The target is a thioesterase domain-containing protein from Geodermatophilaceae.

Target sequence: MPALSRLVSSRSFPEGWLREGVHAPHFLVVDAVSQVWEEVLIGLGDDLLHPRHLAVVRVAFDYRHEVFVAPGEFEVDVVRIGRTSVELAVRLHRGGRPVVDAQVVLANVDDDRTAAVPLSDRQRAALETIAVPREVPAP

Starting nanobody, numbered sequentially along its chain: QVQLVESGGGLVRTGGSLRLSCAASGSLSDYLAHKWYRQAPGLQREWIATIFSNGFVDYASSVEGRFTGSRENEETVYLYLNNLEPEDTAVYYCEVFARRTIRSYWGQGTQVTVSS

Predicted structure:
């Protein structure tokens, strides 16, 4: 089973946005999602998976319910590891229910950020800690 | 609240070995990664190894081949330091990256001193 990562943090929104009844504008949700996956990758790999080695090539957001400025739980999973890219699912939960589903596709890039390059075996091994297991011991 | 303790440091001669321990509250499954750093007096803290929750270990080139990280039980991560040299003298720190909070927590460090 993939590891469930959670973040309960008001710091994902500016303090002034923590007023009762205030909708979280889309750009704040994007910012919070970005902070979360960046923090996960830095926490996992430090320099190995640091966002400076990655370029965002696609994001998609599904808003299942209204998002208010408030603490929430984020879940981050690796759903696909390609040759030069990785796809993340970042999900925001409120009260145990999904509120936002985000897809983030990142390309691994060379030091000059001019081209996509293959993920290293080390990068793959680290990403697998939050991916669906491919092998399961016999039940 | 995460409680984290490093241990196993000490005084050892050049060529000797030590085993450092990083014990964080709860079980190892509560953490995605255990990271080892060291800091000699007056120098910047240096990353030396990361033990991932799936058992994979990533090493800095400065210690690869001499240091080994492992997960041997449900509570403690180890760093085996072999063929120690005076340049390895430092305070060694463990950082854990917690699954549920997506935050890092640090221990107080354990001193390693390598004498000639």
């Amino acid at each position: 089973m993939p590891a469930l990562s959670r973040l309960v943090s008001s710091r994902s929104f500016p303090e002034g946005w923590l007023r009762e009844g205030v909708h979280a504008p889309h750009f704040l949700v994007v910012d919070a999602v970005s902070q979360v996956w960046e923090e996960v990758l830095i926490g996992l790999g430090d320099d190995l998976l640091h966002p400076r080695h990655l370029a965002v090539v696609r994001v998609a957001f599904d808003y299942r319910h209204e998002v208010f400025v408030a603490p929430g739980e984020f879940e981050v999973d690796v759903v696909r590891i390609g040759r030069t890219s990785v796809e993340l699912a970042v999900r925001l939960h409120r009260g145990g229910r999904p509120v936002v589903d985000a897809q983030v596709v990142l390309a691994n890039v060379d030091d000059d950020r001019t081209a996509a390059v293959p993920l290293s075996d080390r990068q793959r091994a680290a990403l697998e800690t939050i991916a669906v297991p491919r092998e399961v011991p016999a039940p | 609240q995460v409680q984290l303790v490093e241990s196993g440091g000490g005084l050892v001669r050049t060529g000797g070995s030590l085993r450092l321990s990083c014990a964080a509250s709860g079980s190892l499954s509560d953490y995605l990664a255990h990271k080892w750093y060291r800091q000699a007096p007056g120098l910047q803290r240096e990353w030396i190894a990361t033990i991932f929750s799936n058992g994979f270990v990533d090493y800095a080139s400065s210690v690869e081949g001499r240091f080994t990280g492992s997960r041997e039980n449900e509570e403690t991560v180890y760093l085996y330091l072999n063929n120690l040299e005076p340049e390895d003298t430092a305070v060694y720190y463990c950082e854990v990256f917690a699954r549920r909070t997506i935050r890092s927590y640090w221990g107080q460090g354990t001193q390693v001193t390598v004498s000639s």

Every structure and outcome here is a model's prediction, not a laboratory measurement.

## Candidate 1: Lys35

The binder's Lys35, in CDR1, hydrogen-bonds to the backbone of target Ile42 and Gly43. True or false: changing lysine 35 to arginine costs binding?

Prediction: True, and heavily. The model cannot place this candidate reliably. Arginine keeps the charge, so its bulkier tip may be a poor fit in these surroundings.

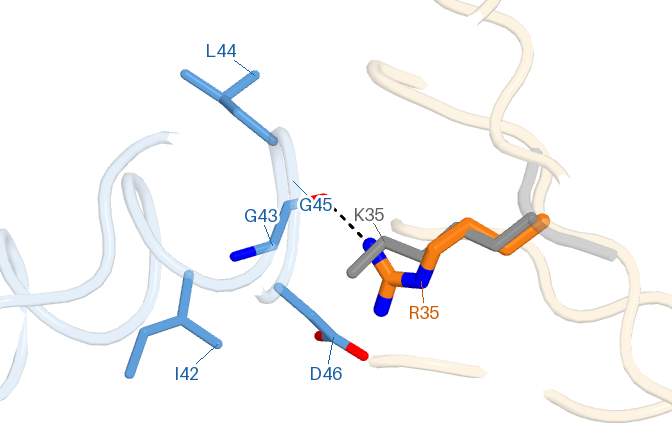
Lysine 35 (gray) to arginine (orange), beside target Ile42 through Asp46 (blue). Throughout, dashed lines are the polar contacts of just the one model drawn; the discussion ignores those that don't recur across predictions.

## Candidate 2: Asn54 and CDR3

Binder Asn54 hydrogen-bonds to target Ala125, while Phe97 and Ile102 cover target Val40 and Arg99 grazes the target's N-terminus. If we change asparagine 54 to leucine, phenylalanine 97 to threonine, arginine 99 to leucine and isoleucine 102 to phenylalanine, do we lose affinity?

Prediction: Yes, expected affinity falls sharply, and no dependable pose emerges. Disturbed hydrophobic packing is plausible, but no single substitution can be blamed.

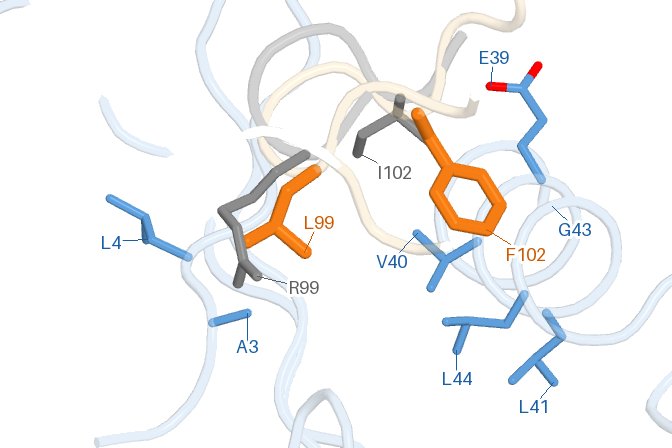
Isoleucine 102 to phenylalanine and arginine 99 to leucine, overlaid on the parent's pose near target Leu4 and Val40.

## Candidate 3: Lys35 and CDR2

The binder's Lys35 holds the target backbone, Phe52 rests on target Leu44, Ser53 brushes target Thr129, and Asp58 pairs with target Arg122. Does changing lysine 35 to isoleucine, phenylalanine 52 to valine, serine 53 to proline and aspartate 58 to glutamate weaken or strengthen binding?

Prediction: It weakens it greatly, leaving the pose uncertain. Isoleucine cannot supply lysine's hydrogen bonds, and proline may distort CDR2.

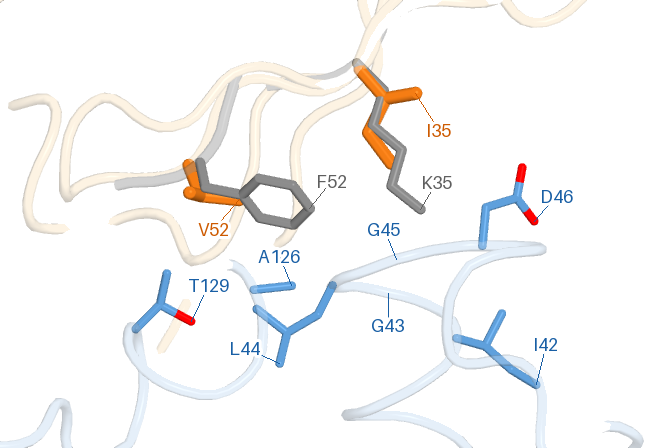
Lysine 35 to isoleucine and phenylalanine 52 to valine, overlaid on the parent's pose near target Gly43 and Leu44.

## Candidate 4: CDR2 and CDR3

Binder Phe52, Asp58 and Ile102 meet target Leu44, Arg122 and Val40 respectively, and Arg100 skims target Leu7. Would a candidate changing phenylalanine 52 to asparagine, aspartate 58 to tyrosine, arginine 100 to proline and isoleucine 102 to threonine beat the parent?

Prediction: Probably not; it falls far short, with no convincing complex. Giving up two hydrophobic side chains and a salt bridge together may be too much.

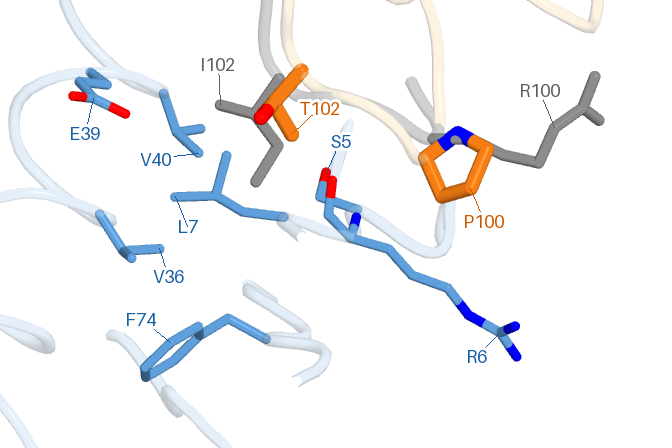
Isoleucine 102 to threonine and arginine 100 to proline, overlaid on the parent's pose near target Leu7 and Val40.

## Candidate 5: Phe52

The binder's Phe52 spans two target helices, touching Leu44 on one and Ala126 and Thr129 on the other. Is the target bound less tightly after changing phenylalanine 52 to arginine?

Prediction: Yes, much less tightly, and the model finds no clear placement. This parent may be unable to accommodate a charge on that largely nonpolar patch.

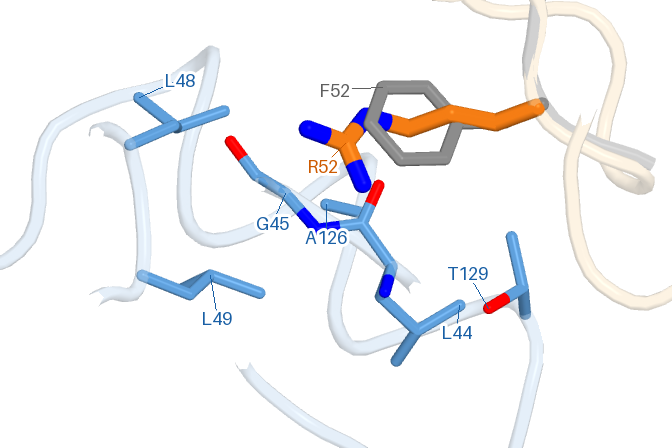
Phenylalanine 52 to arginine, overlaid on the parent's pose near target Leu44, Ala126 and Thr129.

## Candidate 6: Lys35 and Phe52

These binder residues touch the target's adjacent Gly43 and Leu44. Does combining lysine 35 to arginine with phenylalanine 52 to arginine damage binding?

Prediction: It does; modelled binding suffers badly. The pose remains unresolved, so neither arginine rescues the other here. The starting design is still the parent.

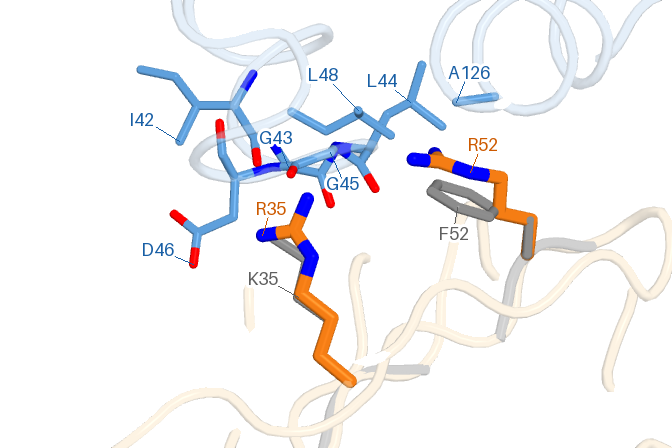
Lysine 35 and phenylalanine 52 to arginine, overlaid on the parent's pose near target Gly43, Leu44 and Asp46.

## Candidate 7: Phe56

In CDR2, Phe56 lies against target Arg122 and Ala125. True or false: changing phenylalanine 56 to tyrosine costs binding?

Prediction: False; computed binding improves, and this becomes the parent. Tyr56 keeps the contact with target Ala125 but no longer leans on Arg122. The contacts do not explain the gain.

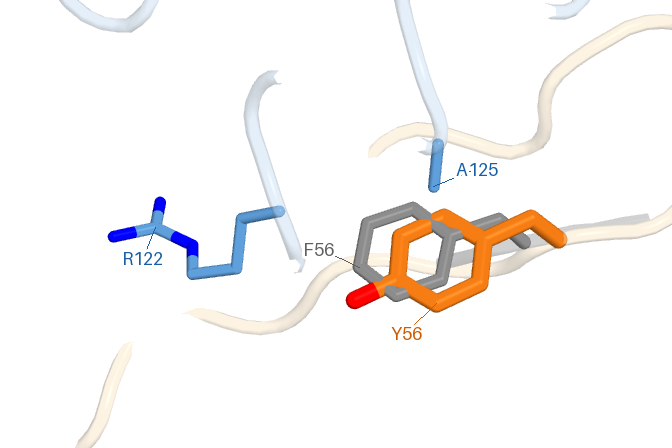
Phenylalanine 56 to tyrosine, beside target Arg122 and Ala125.

## Candidate 8: Ser53, Tyr56 and CDR3

Binder Tyr56 sits on target Ala125, Ser53 and Arg99 make only glancing contact, and Thr101 has no steady partner. If we change serine 53 to glycine, tyrosine 56 to threonine, arginine 99 to proline and threonine 101 to asparagine, do we lose affinity?

Prediction: Yes, expected affinity falls. Pro99 reaches target Pro2, but Thr56 and Asn54 lose their hold on target Ala125, and Lys35 loses the parent's salt bridge to target Asp46. Removing the aromatic ring may contribute.

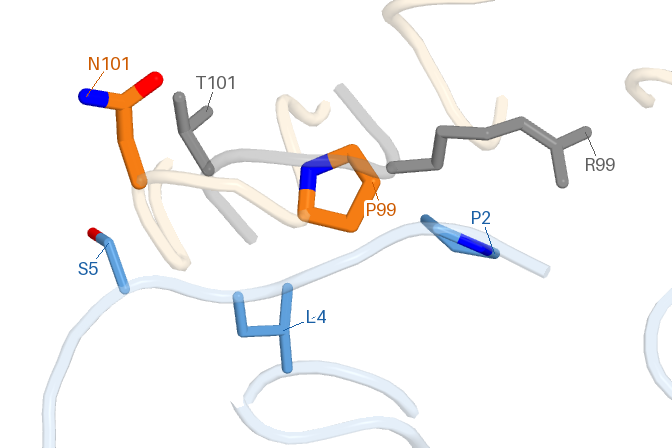
Arginine 99 to proline and threonine 101 to asparagine, near target Pro2, Leu4 and Ser5.

## Candidate 9: CDR1 and CDR2

Binder Ala33 hardly reaches target Gly43 and Leu44, Lys35 and Phe52 engage that same stretch, and Val57 makes no lasting contact. Does changing alanine 33 to valine, lysine 35 to arginine, phenylalanine 52 to arginine and valine 57 to isoleucine weaken or strengthen binding?

Prediction: It strengthens it greatly, and all four substitutions carry forward. Val33 presses against target Leu44. Both arginines hydrogen-bond to that leucine's backbone and form salt bridges with target Asp46, and Arg35 also bonds to target Gly43. Binder Thr50 gains a hydrogen bond, while Tyr37 and Asn54 lose theirs.

The same arginines fare badly in candidate 6, so context matters. Val33 may seat the helix where they can reach its backbone, though Ile57 and the inherited Tyr56 could also contribute.

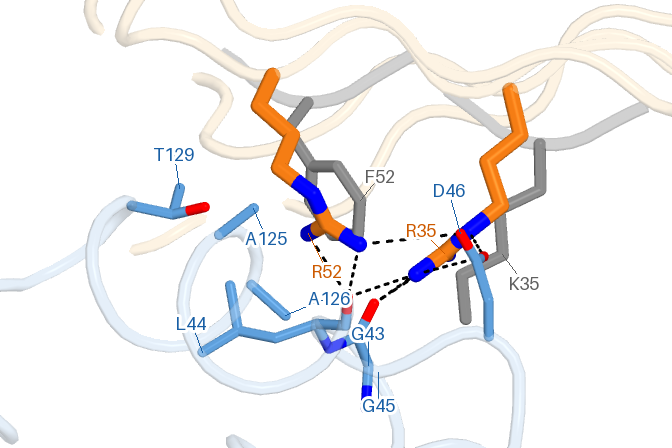
Lysine 35 and phenylalanine 52 to arginine, beside target Gly43, Leu44, Asp46 and Ala126.

## Candidate 10: Arg35 and Asn54

Binder Arg35 now engages target Gly43, Leu44 and Asp46, while Asn54 only brushes the helix around target Thr129. Would changing arginine 35 to histidine and asparagine 54 to glutamine beat the parent?

Prediction: Probably not; it falls far short and has no reliable pose. Histidine, shorter and mostly neutral, likely cannot replace arginine's bonds, although Gln54 may share the blame.

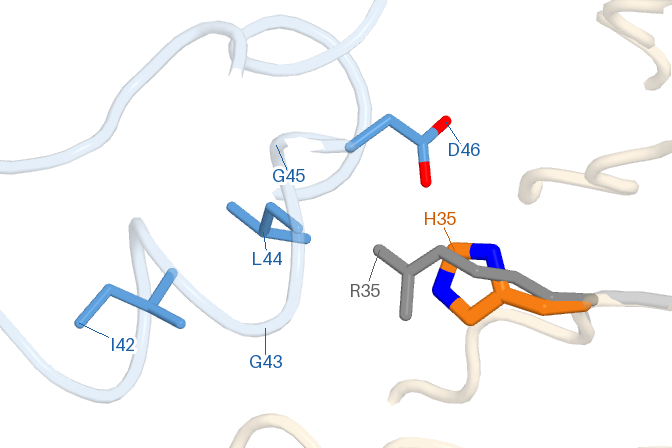
Arginine 35 to histidine, overlaid on the parent's pose near target Gly43, Leu44 and Asp46.

## Candidate 11: Ser53

The binder's Ser53 lightly touches target Thr129. Is the target bound less tightly after changing serine 53 to tyrosine?

Prediction: Yes, less tightly. The ring still only grazes that threonine. Asp58 gains packing against target Arg122, but Arg35 loses its salt bridge and Thr50 its hydrogen bond to target Asp46, suggesting that the added bulk shifts the binder.

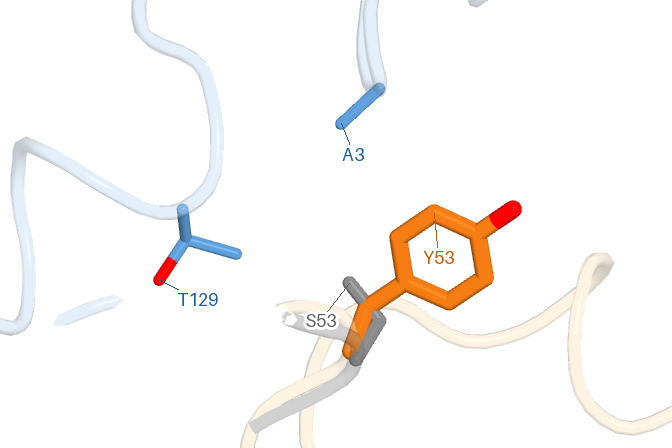
Serine 53 to tyrosine near target Ala3 and Thr129, with the parent overlaid on the new pose.

## Candidate 12: Tyr31 and Thr50

Binder Tyr31, in CDR1, has no steady target contact, while Thr50, in CDR2, hydrogen-bonds to target Asp46. Does changing tyrosine 31 to phenylalanine and threonine 50 to leucine damage binding?

Prediction: It doesn't; modelled binding improves, making this the parent. Neither new residue holds the target, and salt bridges disappear between Arg52 and target Asp46 and between Arg100 and target Glu73. The contacts leave the gain unexplained; better packing within the binder is one possibility.

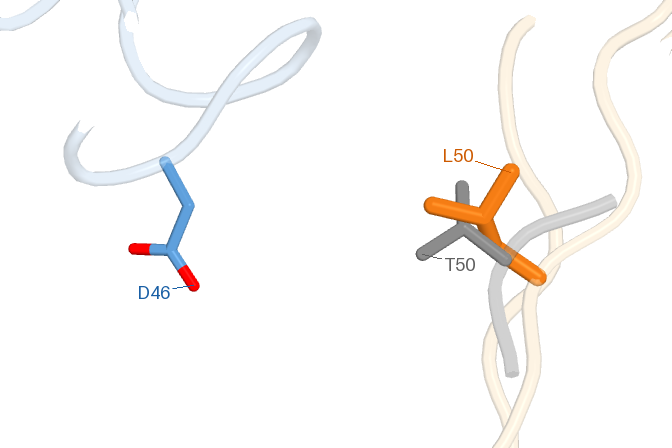
Threonine 50 to leucine, near target Asp46.

## Candidate 13: Phe97 and Arg100

In CDR3, Phe97 covers target Val40 and Gly43, while Arg100 now lacks a regular partner. True or false: changing phenylalanine 97 to methionine and arginine 100 to valine costs binding?

Prediction: True, a great deal, and no trustworthy pose remains. Glycine leaves the helix surface exposed, which may suit a flat ring better than flexible methionine, though the valine's effect cannot be separated.

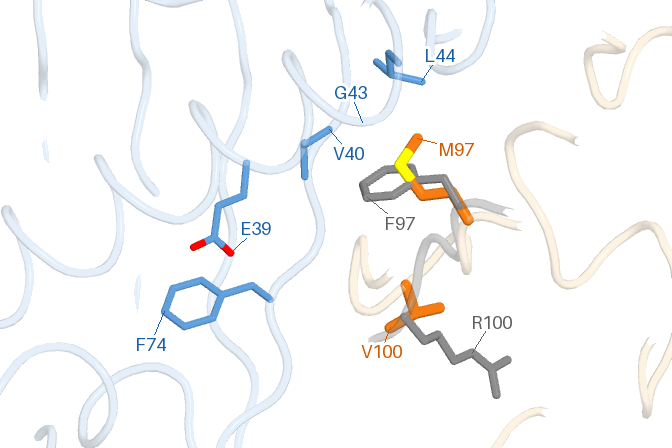
Phenylalanine 97 to methionine and arginine 100 to valine, overlaid on the parent's pose near target Val40, Gly43 and Phe74.

## Candidate 14: Arg52

Binder Arg52 hydrogen-bonds to the target's Leu44 backbone and lies along its Ala125, Ala126 and Thr129. If we revert arginine 52 to phenylalanine, do we lose affinity?

Prediction: Yes, expected affinity drops steeply. Phe52 touches all four residues, and binder Asn54 and Tyr56 regain contacts, but the bond to target Leu44 disappears and Leu32 leaves target Thr129. Set beside candidate 5, this suggests arginine pays off only when its surroundings support that hydrogen bond.

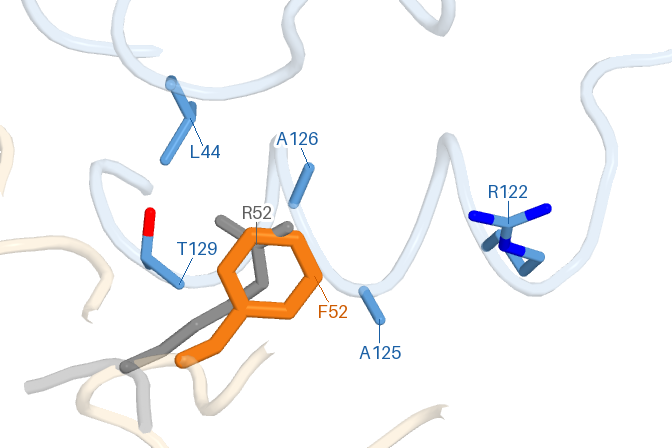
Arginine 52 to phenylalanine, beside target Leu44, Ala125, Ala126 and Thr129.

## Candidate 15: Asn54 and Phe97

Binder Asn54 skims target Glu128 and Thr129, and Phe97 still rests on target Val40 and Gly43. Does changing asparagine 54 to glutamine and phenylalanine 97 to leucine weaken or strengthen binding?

Prediction: It weakens it severely, and the model cannot settle on a complex. Hydrophobicity alone may not replace the ring, but Gln54 also appears in candidate 10, so either substitution could be responsible.

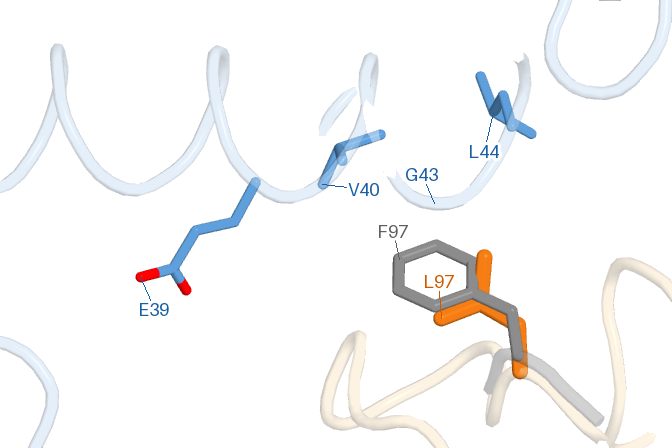
Phenylalanine 97 to leucine, overlaid on the parent's pose near target Val40 and Gly43.

## What this target wants

Candidate 12 is the best overall, with a confidently modelled interface and far better predicted binding than the start. It carries Phe31, Val33, Arg35, Leu50, Arg52, Tyr56 and Ile57.

Final sequence: QVQLVESGGGLVRTGGSLRLSCAASGSLSDFLVHRWYRQAPGLQREWIALIRSNGYIDYASSVEGRFTGSRENEETVYLYLNNLEPEDTAVYYCEVFARRTIRSYWGQGTQVTVSS

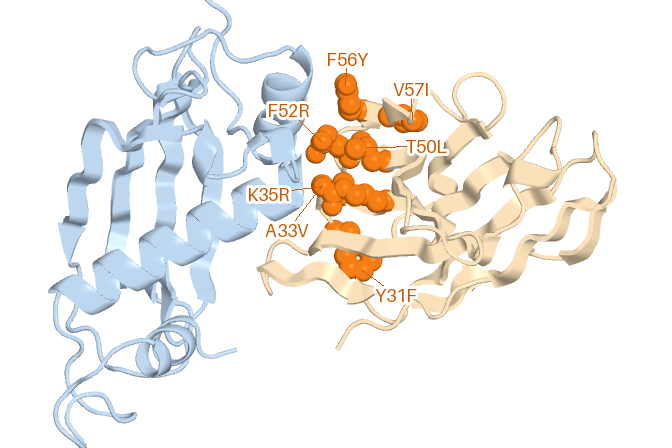
The final complex, with the target pale blue, the binder pale orange and side chains that differ from the start as orange spheres.

The predictions favor hydrogen bonds to the backbone of target Gly43 and Leu44, surrounded by hydrophobic packing. Arginines at binder positions 35 and 52 supply those bonds, but succeed here only in designs that also carry Val33, Tyr56 and Ile57. Salt bridges to target Asp46 appear less essential.

Around that center, the favored binder places nonpolar Leu32 and Val33 on target Leu44, and Phe97 and Ile102 on target Val40. Tyrosine at 56 covers target Ala125, acidic Asp58 meets target Arg122, and basic Arg99 meets target Asp77, though neither charge pair is tested alone.

The predictions argue against tyrosine at 53, against adding the arginines without their supporting substitutions, and against restoring Phe52 once that support is present. They also favor keeping the ring at 97: every candidate replacing it fares far worse, although always alongside other changes.